Editing a nanobody against a galactitol PTS component

The target is the galactitol-specific IIB component of the PTS system from Bacillota: MGKVKIMCVCGTGIATSTVVHNGVANMCKKNNIEYEIIQCKSLEVKSKLNTFSPDLIVSTTTISTTTTIPIISGIAFLSGVGLEKVEEQIITALKQTLGVI

The starting nanobody, numbered sequentially along its chain: QVQLVESGGGLVQAGDSLTLSCAASGRTSDIETVGWFRQHPGKEREFVASIQWSGGSTYYADSVKGRFTISRDDVKNMVYLQMNSLKPEDTAVYYCAAARFYIATGSAKYYSYWGQGTQVTVSS

Modelled complex:
Amino acid sequence: MGKVKIMCVCGTGIATSTVVHNGVANMCKKNNIEYEIIQCKSLEVKSKLNTFSPDLIVSTTTISTTTTIPIISGIAFLSGVGLEKVEEQIITALKQTLGVI
Amino acid sequence: QVQLVESGGGLVQAGDSLTLSCAASGRTSDIETVGWFRQHPGKEREFVASIQWSGGSTYYADSVKGRFTISRDDVKNMVYLQMNSLKPEDTAVYYCAAARFYIATGSAKYYSYWGQGTQVTVSS
Repeated sequence: MGKVKIMCVCGTGIATSTVVHNGVANMCKKNNIEYEIIQCKSLEVKSKLNTFSPDLIVSTTTISTTTTIPIISGIAFLSGVGLEKVEEQIITALKQTLGVI
Repeated sequence: QVQLVESGGGLVQAGDSLTLSCAASGRTSDIETVGWFRQHPGKEREFVASIQWSGGSTYYADSVKGRFTISRDDVKNMVYLQMNSLKPEDTAVYYCAAARFYIATGSAKYYSYWGQGTQVTVSS
């Protein structure tokens, strides 16, 4: 099983970045998916796409850079509303990355 | 849970226009992106165009920019690909596909739902 690379994009606040990071990490652990997660700010996205080469972006802010990488909203990790849908979206994208679906 | 059915393919001459349609049914709340892909004989599927279900943002492959337009009718759950100024190089099987998350341009592997395809043939 390969290792997935996930970029968490948040606009402000270390606390919000940590909540999203931990939510994504917990989903990976629950599903036995090996992972590497970085956090970045909106201004860093273009640079980090090139250096980190993520398989998935989970973002709480609008991303203006056009990319081939799937983007999923992470707002539900902060609000608690719609969390089940976001978790299904994330796991689907990760499994598609790994080629298991 | 999502079914996609393409229609509108056919045989046309270079310079002609053609409109492809994609009817979506089933659990359409799963759809975040609809894309059109095409497959030339002996090649892998390539991205043509996409439209985001929310906000209606559209993206195009460089080879079709200015000639093709993707649009949707969310009341009817229809997506259209208007193809103008068709060239023999546009000959392919065209597929409608849907993804559960945002993809501006990109890989077919992230699209969860696929139609069966419709043939477009452009003769010179």

All structures and changes in binding here come from prediction, not from measurement.

Round 1: What does S29A do to the starting design, our first reference?

Prediction: Binding is essentially unchanged, and the reference stays. Serine or alanine at this CDR1 position only grazes the target's Lys85, so the hydroxyl seems to contribute little.

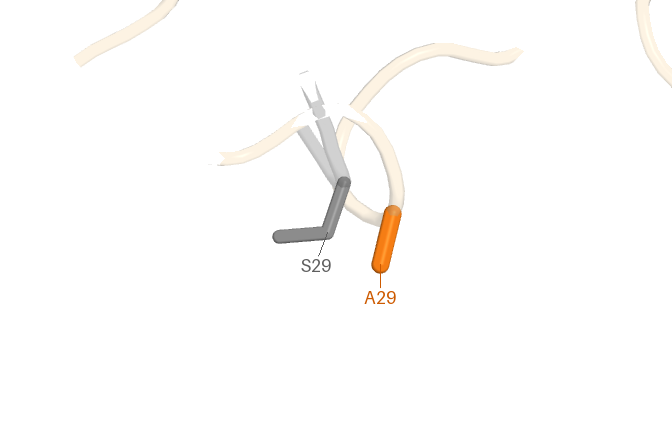
S29A, with no target residue near enough to draw; close-ups show old side chains in gray, new ones in orange and target residues in blue. Here and below, any dashes link polar atoms that lie close in one sampled model; the discussion ignores those that don't recur across predictions.

Round 2: What if CDR3 receives Y102V?

Prediction: The nanobody is predicted to bind more weakly, so Tyr102 stays. Both residues rest against the target's strand residue Ile71 and form a backbone-to-backbone hydrogen bond with it. The contacts do not explain the loss, though valine offers less surface than an aromatic ring.

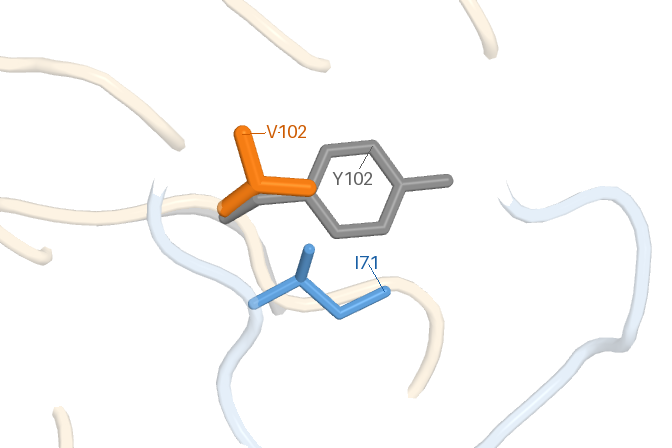
Y102V beside target Ile71.

Round 3: How does T105N + Y110S fare in CDR3?

Prediction: Much weaker binding is expected, and the pair is dropped. Thr105 only brushes the target's Thr67 and Thr68, whereas Tyr110 lies against its Pro70, Gln96 and Thr97 and hydrogen-bonds to Thr97. The variant cannot be placed reliably on the target. Losing the ring is a plausible cause, but the edits are not separated.

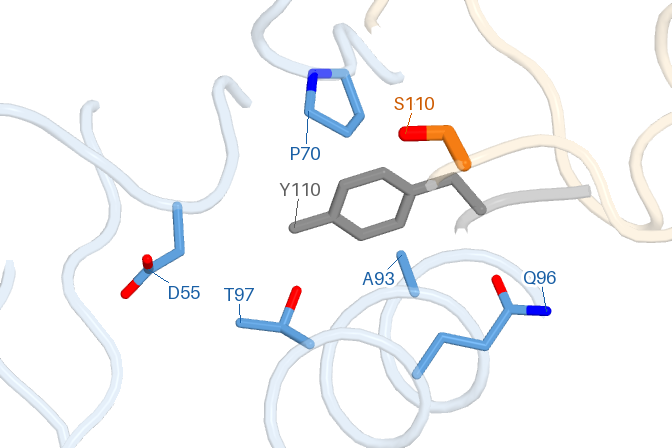
Y110S near target Pro70, Gln96 and Thr97.

Round 4: What comes of F101Y + S107A, also in CDR3?

Prediction: This design is predicted to bind more weakly and is set aside. Phe101 sits on a nonpolar target patch of Pro70, Ile72 and Ala93. Tyrosine keeps those contacts and adds a hydrogen bond to the target's Gln96, while neither residue at binder position 107 makes lasting contact. The new bond may not repay stripping water from the hydroxyl, or Ser107 may support the loop.

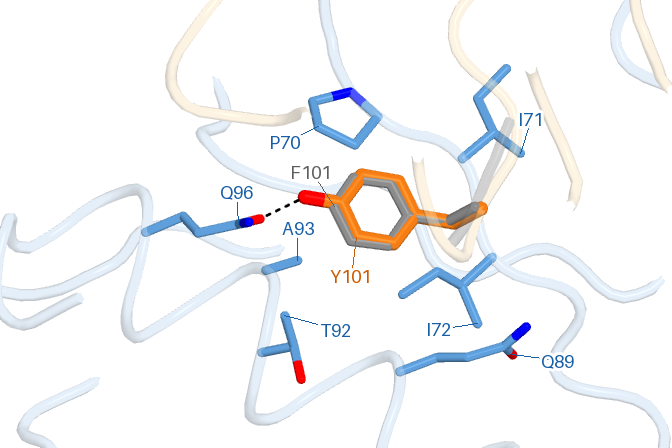
F101Y among target Pro70, Ile72, Ala93 and Gln96.

Round 5: What happens with R100Q + Y110A?

Prediction: The variant is modelled to bind far more weakly, with no dependable bound arrangement, and is discarded. In the reference, Arg100 of CDR3 grips a target helix through a salt bridge to Glu88, a backbone hydrogen bond to Gln89 and a hydrogen bond to Thr92. Glutamine lacks the charge for that bridge, and alanine removes the ring covering the target's Pro70. Either loss could matter.

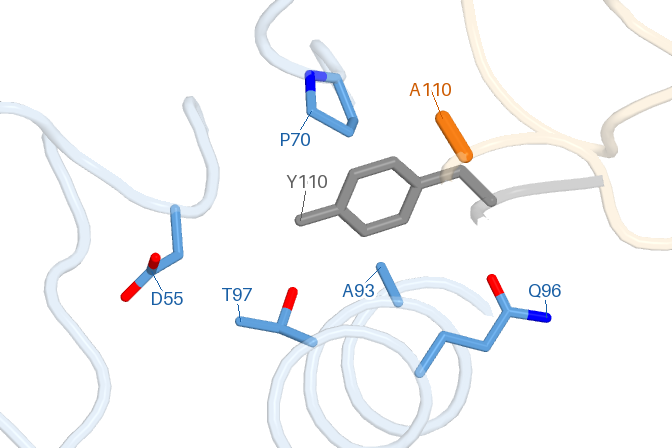
Y110A near target Pro70, Gln96 and Thr97.

Round 6: What is the effect of A104Q + T105L?

Prediction: The pair is predicted to bind more tightly and becomes the reference. Ala104 and Thr105 merely skim the target's threonine-rich loop. Now Gln104 leans on its Thr66 and hydrogen-bonds to the Thr67 backbone, while Leu105 nestles against Thr66 and Thr68 and pairs backbones with Thr67. Longer side chains plausibly suit threonines by reaching their methyl groups. Elsewhere, the binder's Phe101 gains contact with target Thr92, while its Tyr110 loses Gln96 packing and the Thr97 hydrogen bond.

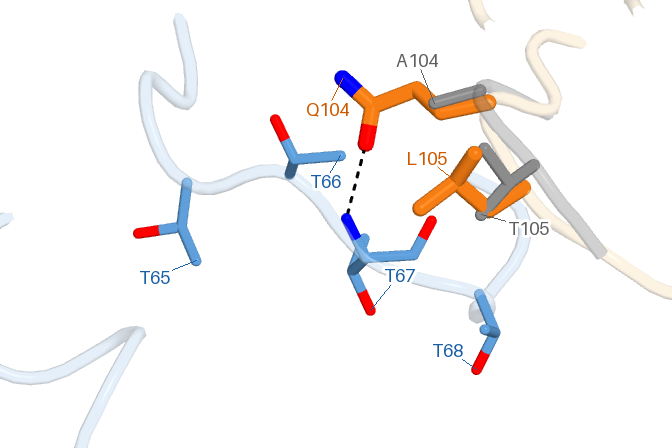
A104Q + T105L along target residues Thr65 to Thr68.

Round 7: Where does Y110Q + S112G lead?

Prediction: Computed binding becomes much weaker, so neither edit is kept. Gln110 trades the ring's contact with target Pro70 for a hydrogen bond to the target's Thr68 backbone. Gly112 cannot make serine's hydrogen bond to target Gln96, and the binder's Arg100 loses its bond to target Thr92. One new polar contact apparently cannot offset these losses.

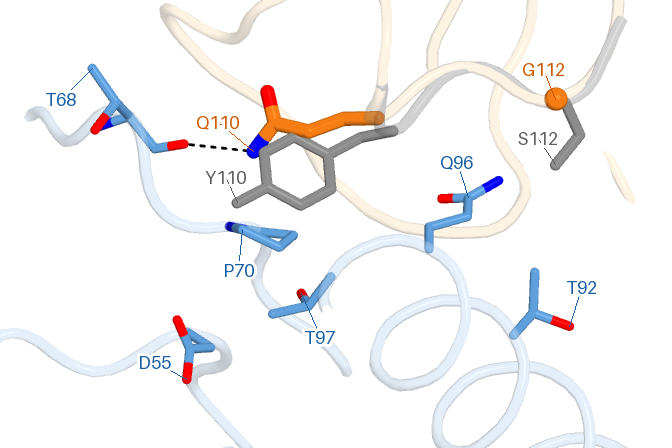
Y110Q + S112G near target Thr68, Pro70 and Gln96.

Round 8: What does Y111F do in CDR3?

Prediction: Binding stays about level, and the reference keeps Tyr111. Either ring makes only glancing contact with the target's Gln96, suggesting that the hydroxyl is dispensable. The neighbouring Tyr110 regains its contacts with target Gln96 and Thr97, without evident benefit.

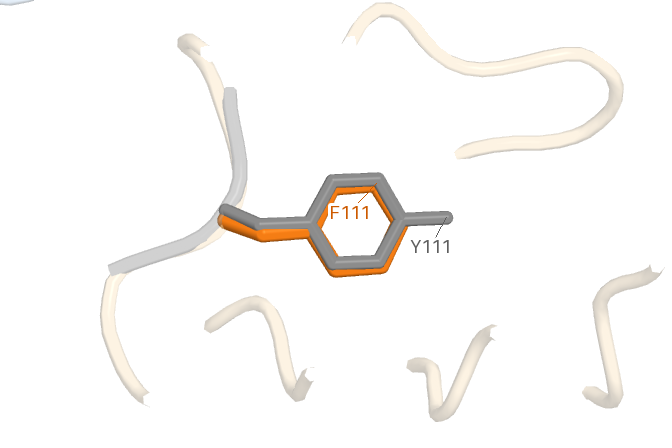
Y111F, with no target residue near enough to draw.

Round 9: How about L105F + Y111G?

Prediction: Weaker binding is predicted, and the pair is left behind. Phe105 still meets the target's Thr66 and Thr68 but lacks leucine's backbone bond to Thr67, and the binder's Tyr59 leaves Thr66. Gly111, like tyrosine, hardly reaches target Gln96. The binder's Ile103 gains target Pro70, and its Tyr110 regains Gln96 and Thr97. Even so, the bulkier ring may displace the loop, or glycine may loosen it.

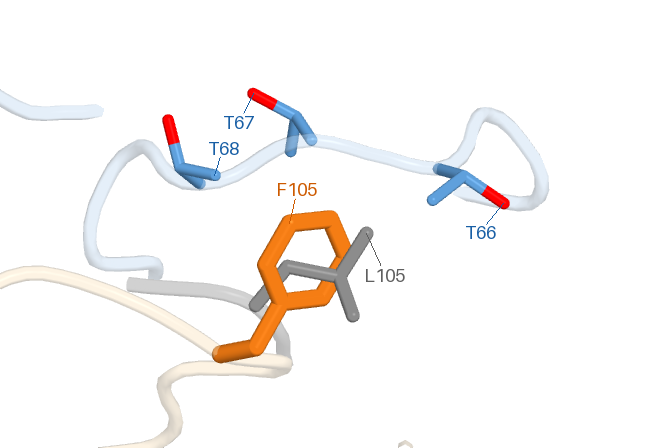
L105F beside target Thr66, Thr67 and Thr68.

Round 10: What follows from Y59Q + G106T, in CDR2 and CDR3?

Prediction: The design is expected to bind more weakly and is not retained. Gln59 replaces tyrosine's packing on target Thr66 with a hydrogen bond. Where Gly106 just skirted target Thr68, threonine presses on Thr67 and bonds to its backbone. The nanobody also shifts, bringing its Tyr102 onto target Pro70, Ile72 and Ala93. Its Glu32 loses a salt bridge to target Lys85, and its Arg100 loses hydrogen bonds to Gln89 and Thr92, which may outweigh the gains.

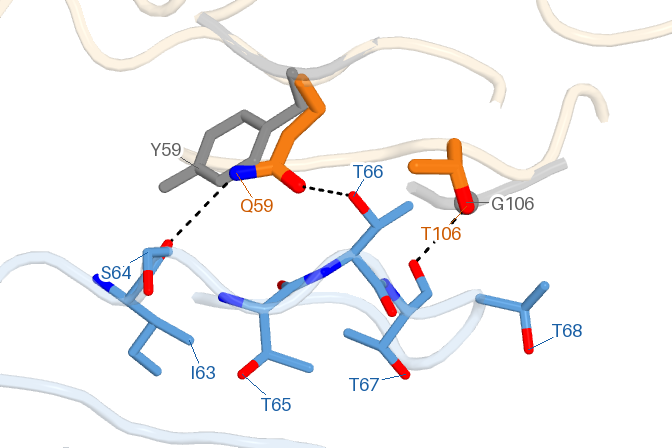
Y59Q + G106T near target Thr66, Thr67 and Thr68, with the old binder laid onto the new pose.

Round 11: What do the CDR3 edits I103T + Y110F bring?

Prediction: Together they are predicted to bind more tightly, giving a new reference. Ile103 had only a slight touch on the target's Pro70, and threonine makes no persistent contact. Phe110 covers Pro70 as tyrosine did, shedding a hydroxyl that had no target partner in the previous reference. The target's Gln96 gains packing from the binder's Phe101 and a backbone hydrogen bond from its Lys109. The loop may settle better, though neither edit can be credited alone.

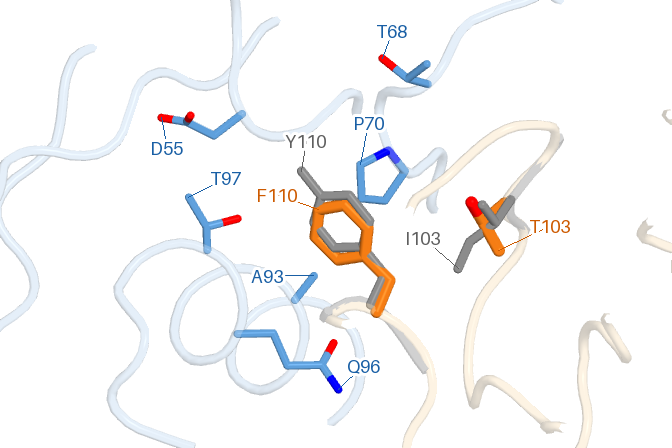
I103T + Y110F near target Thr68, Pro70 and Gln96.

Round 12: How does the design respond to L105M + F110L?

Prediction: It is modelled to bind much more weakly, its position on the target becomes uncertain, and the reference stands. Both edits stay hydrophobic, but flexible methionine replaces the branched leucine on target Thr66 and Thr68, and leucine replaces the flat ring on target Pro70. Shape therefore seems to matter at one or both sites.

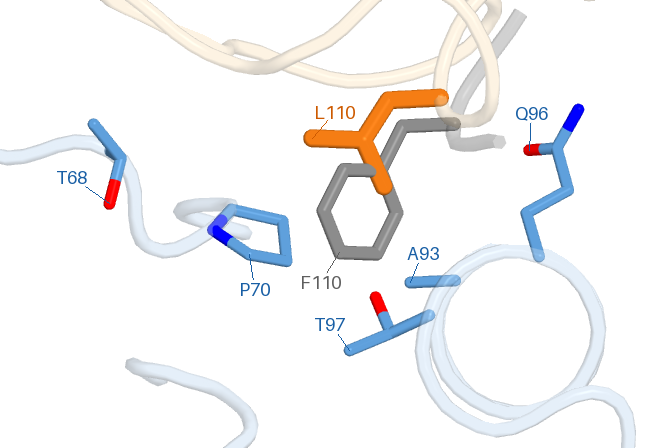
F110L near target Pro70, Ala93 and Gln96.

Round 13: What about Y102D + F110K?

Prediction: Far weaker binding is expected, no trustworthy complex emerges, and both edits are dropped. The rings resting on the target's Ile71 and Pro70 give way to charged side chains. Burying charges against such nonpolar partners is generally costly, which could account for the result.

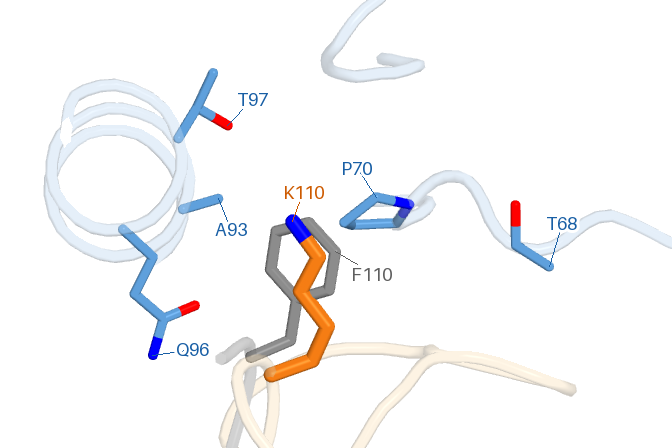
F110K near target Pro70, Ala93 and Gln96.

Round 14: What does Q52R do in CDR2?

Prediction: The nanobody is predicted to bind more tightly, and this becomes the reference. Neither glutamine nor arginine stays in contact with the target, so the contacts offer no explanation. An effect on loop shape or overall charge is possible.

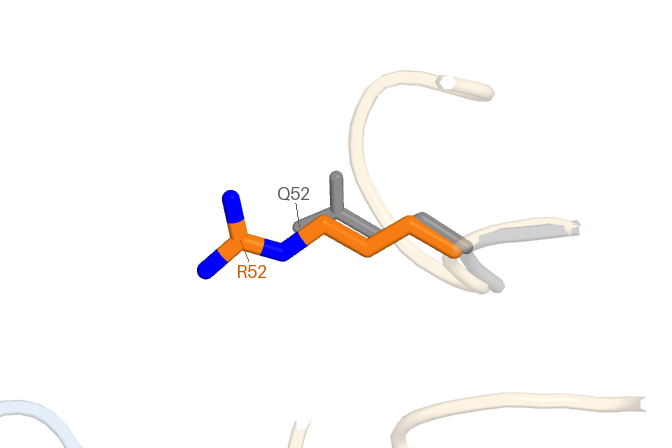
Q52R, with no target residue near enough to draw.

Round 15: What results from Q104Y + S112L?

Prediction: Modelled binding is much weaker, without a reliable placement, so the reference holds. Gln104 had packed against target Thr66 and bonded to the Thr67 backbone, and Ser112 had bonded to target Gln96. Tyrosine may be too bulky for the first site, and leucine's side chain cannot hydrogen-bond at the second.

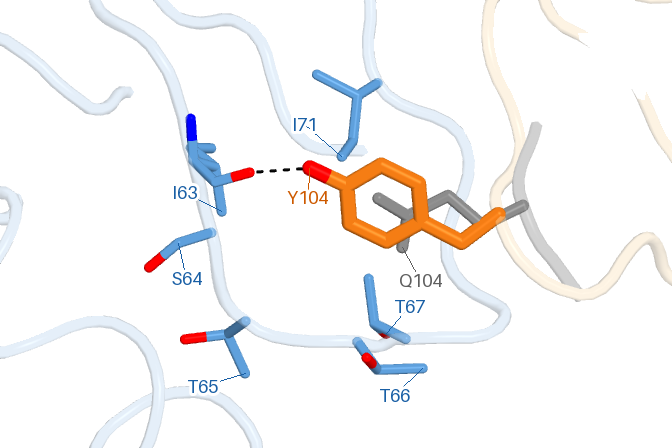
Q104Y near target Thr65, Thr66 and Thr67.

Round 16: And what of Q104A + L105D?

Prediction: This variant is predicted to bind far more weakly and is not adopted. Ala104 gives up target Thr66 and the bond to Thr67, which it now only brushes. Asp105 keeps target Thr68 but loses Thr66 and the backbone pairing with Thr67. The binder's Phe101 also loses target Thr92 and Gln96, suggesting that the hold on the threonine loop helps seat the rest of CDR3.

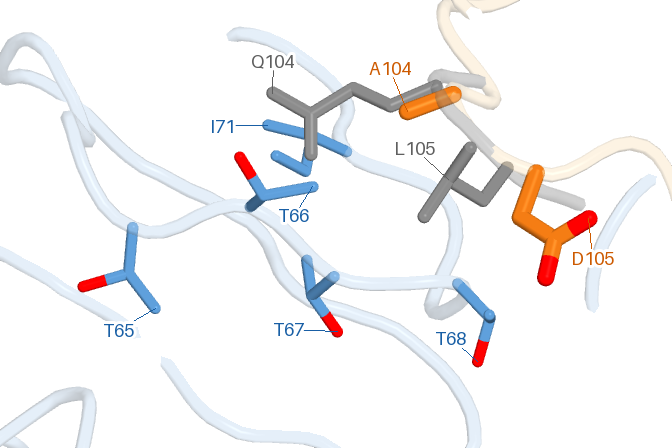
Q104A + L105D along target residues Thr65 to Thr68.

The best design overall is the reference from round 14, carrying Q52R + I103T + A104Q + T105L + Y110F. It is predicted to bind far more tightly than the start, with a confidently modelled interface: QVQLVESGGGLVQAGDSLTLSCAASGRTSDIETVGWFRQHPGKEREFVASIRWSGGSTYYADSVKGRFTISRDDVKNMVYLQMNSLKPEDTAVYYCAAARFYTQLGSAKFYSYWGQGTQVTVSS

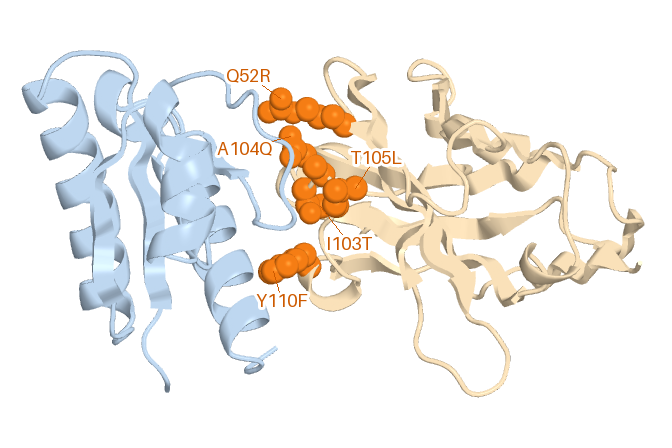
The final complex, with the target in pale blue, the binder in pale orange and side chains that differ from the start as orange spheres.

What does this target want from a binder? The predictions favor aromatic rings on its nonpolar patch: binder Phe101 over Pro70, Ile72 and Ala93, Tyr102 against Ile71, and Phe110 on Pro70. At the target's threonine loop they favor binder Gln104 and Leu105, which combine packing with hydrogen bonds to the Thr67 backbone, supported by Tyr59 on Thr66. On the helix, the favored design pairs binder Glu32 with target Lys85 and Arg100 with Glu88, while Ser112 and the Lys109 backbone bond to Gln96. Binder Arg52 is favored too, for reasons unclear.

The predictions argue against nonaromatic residues at binder positions 102 and 110, against replacing Gln104 or Leu105, and against trading packing or salt bridges for an extra hydrogen bond. Most of this evidence comes from paired edits, so the preference at any single position remains an inference.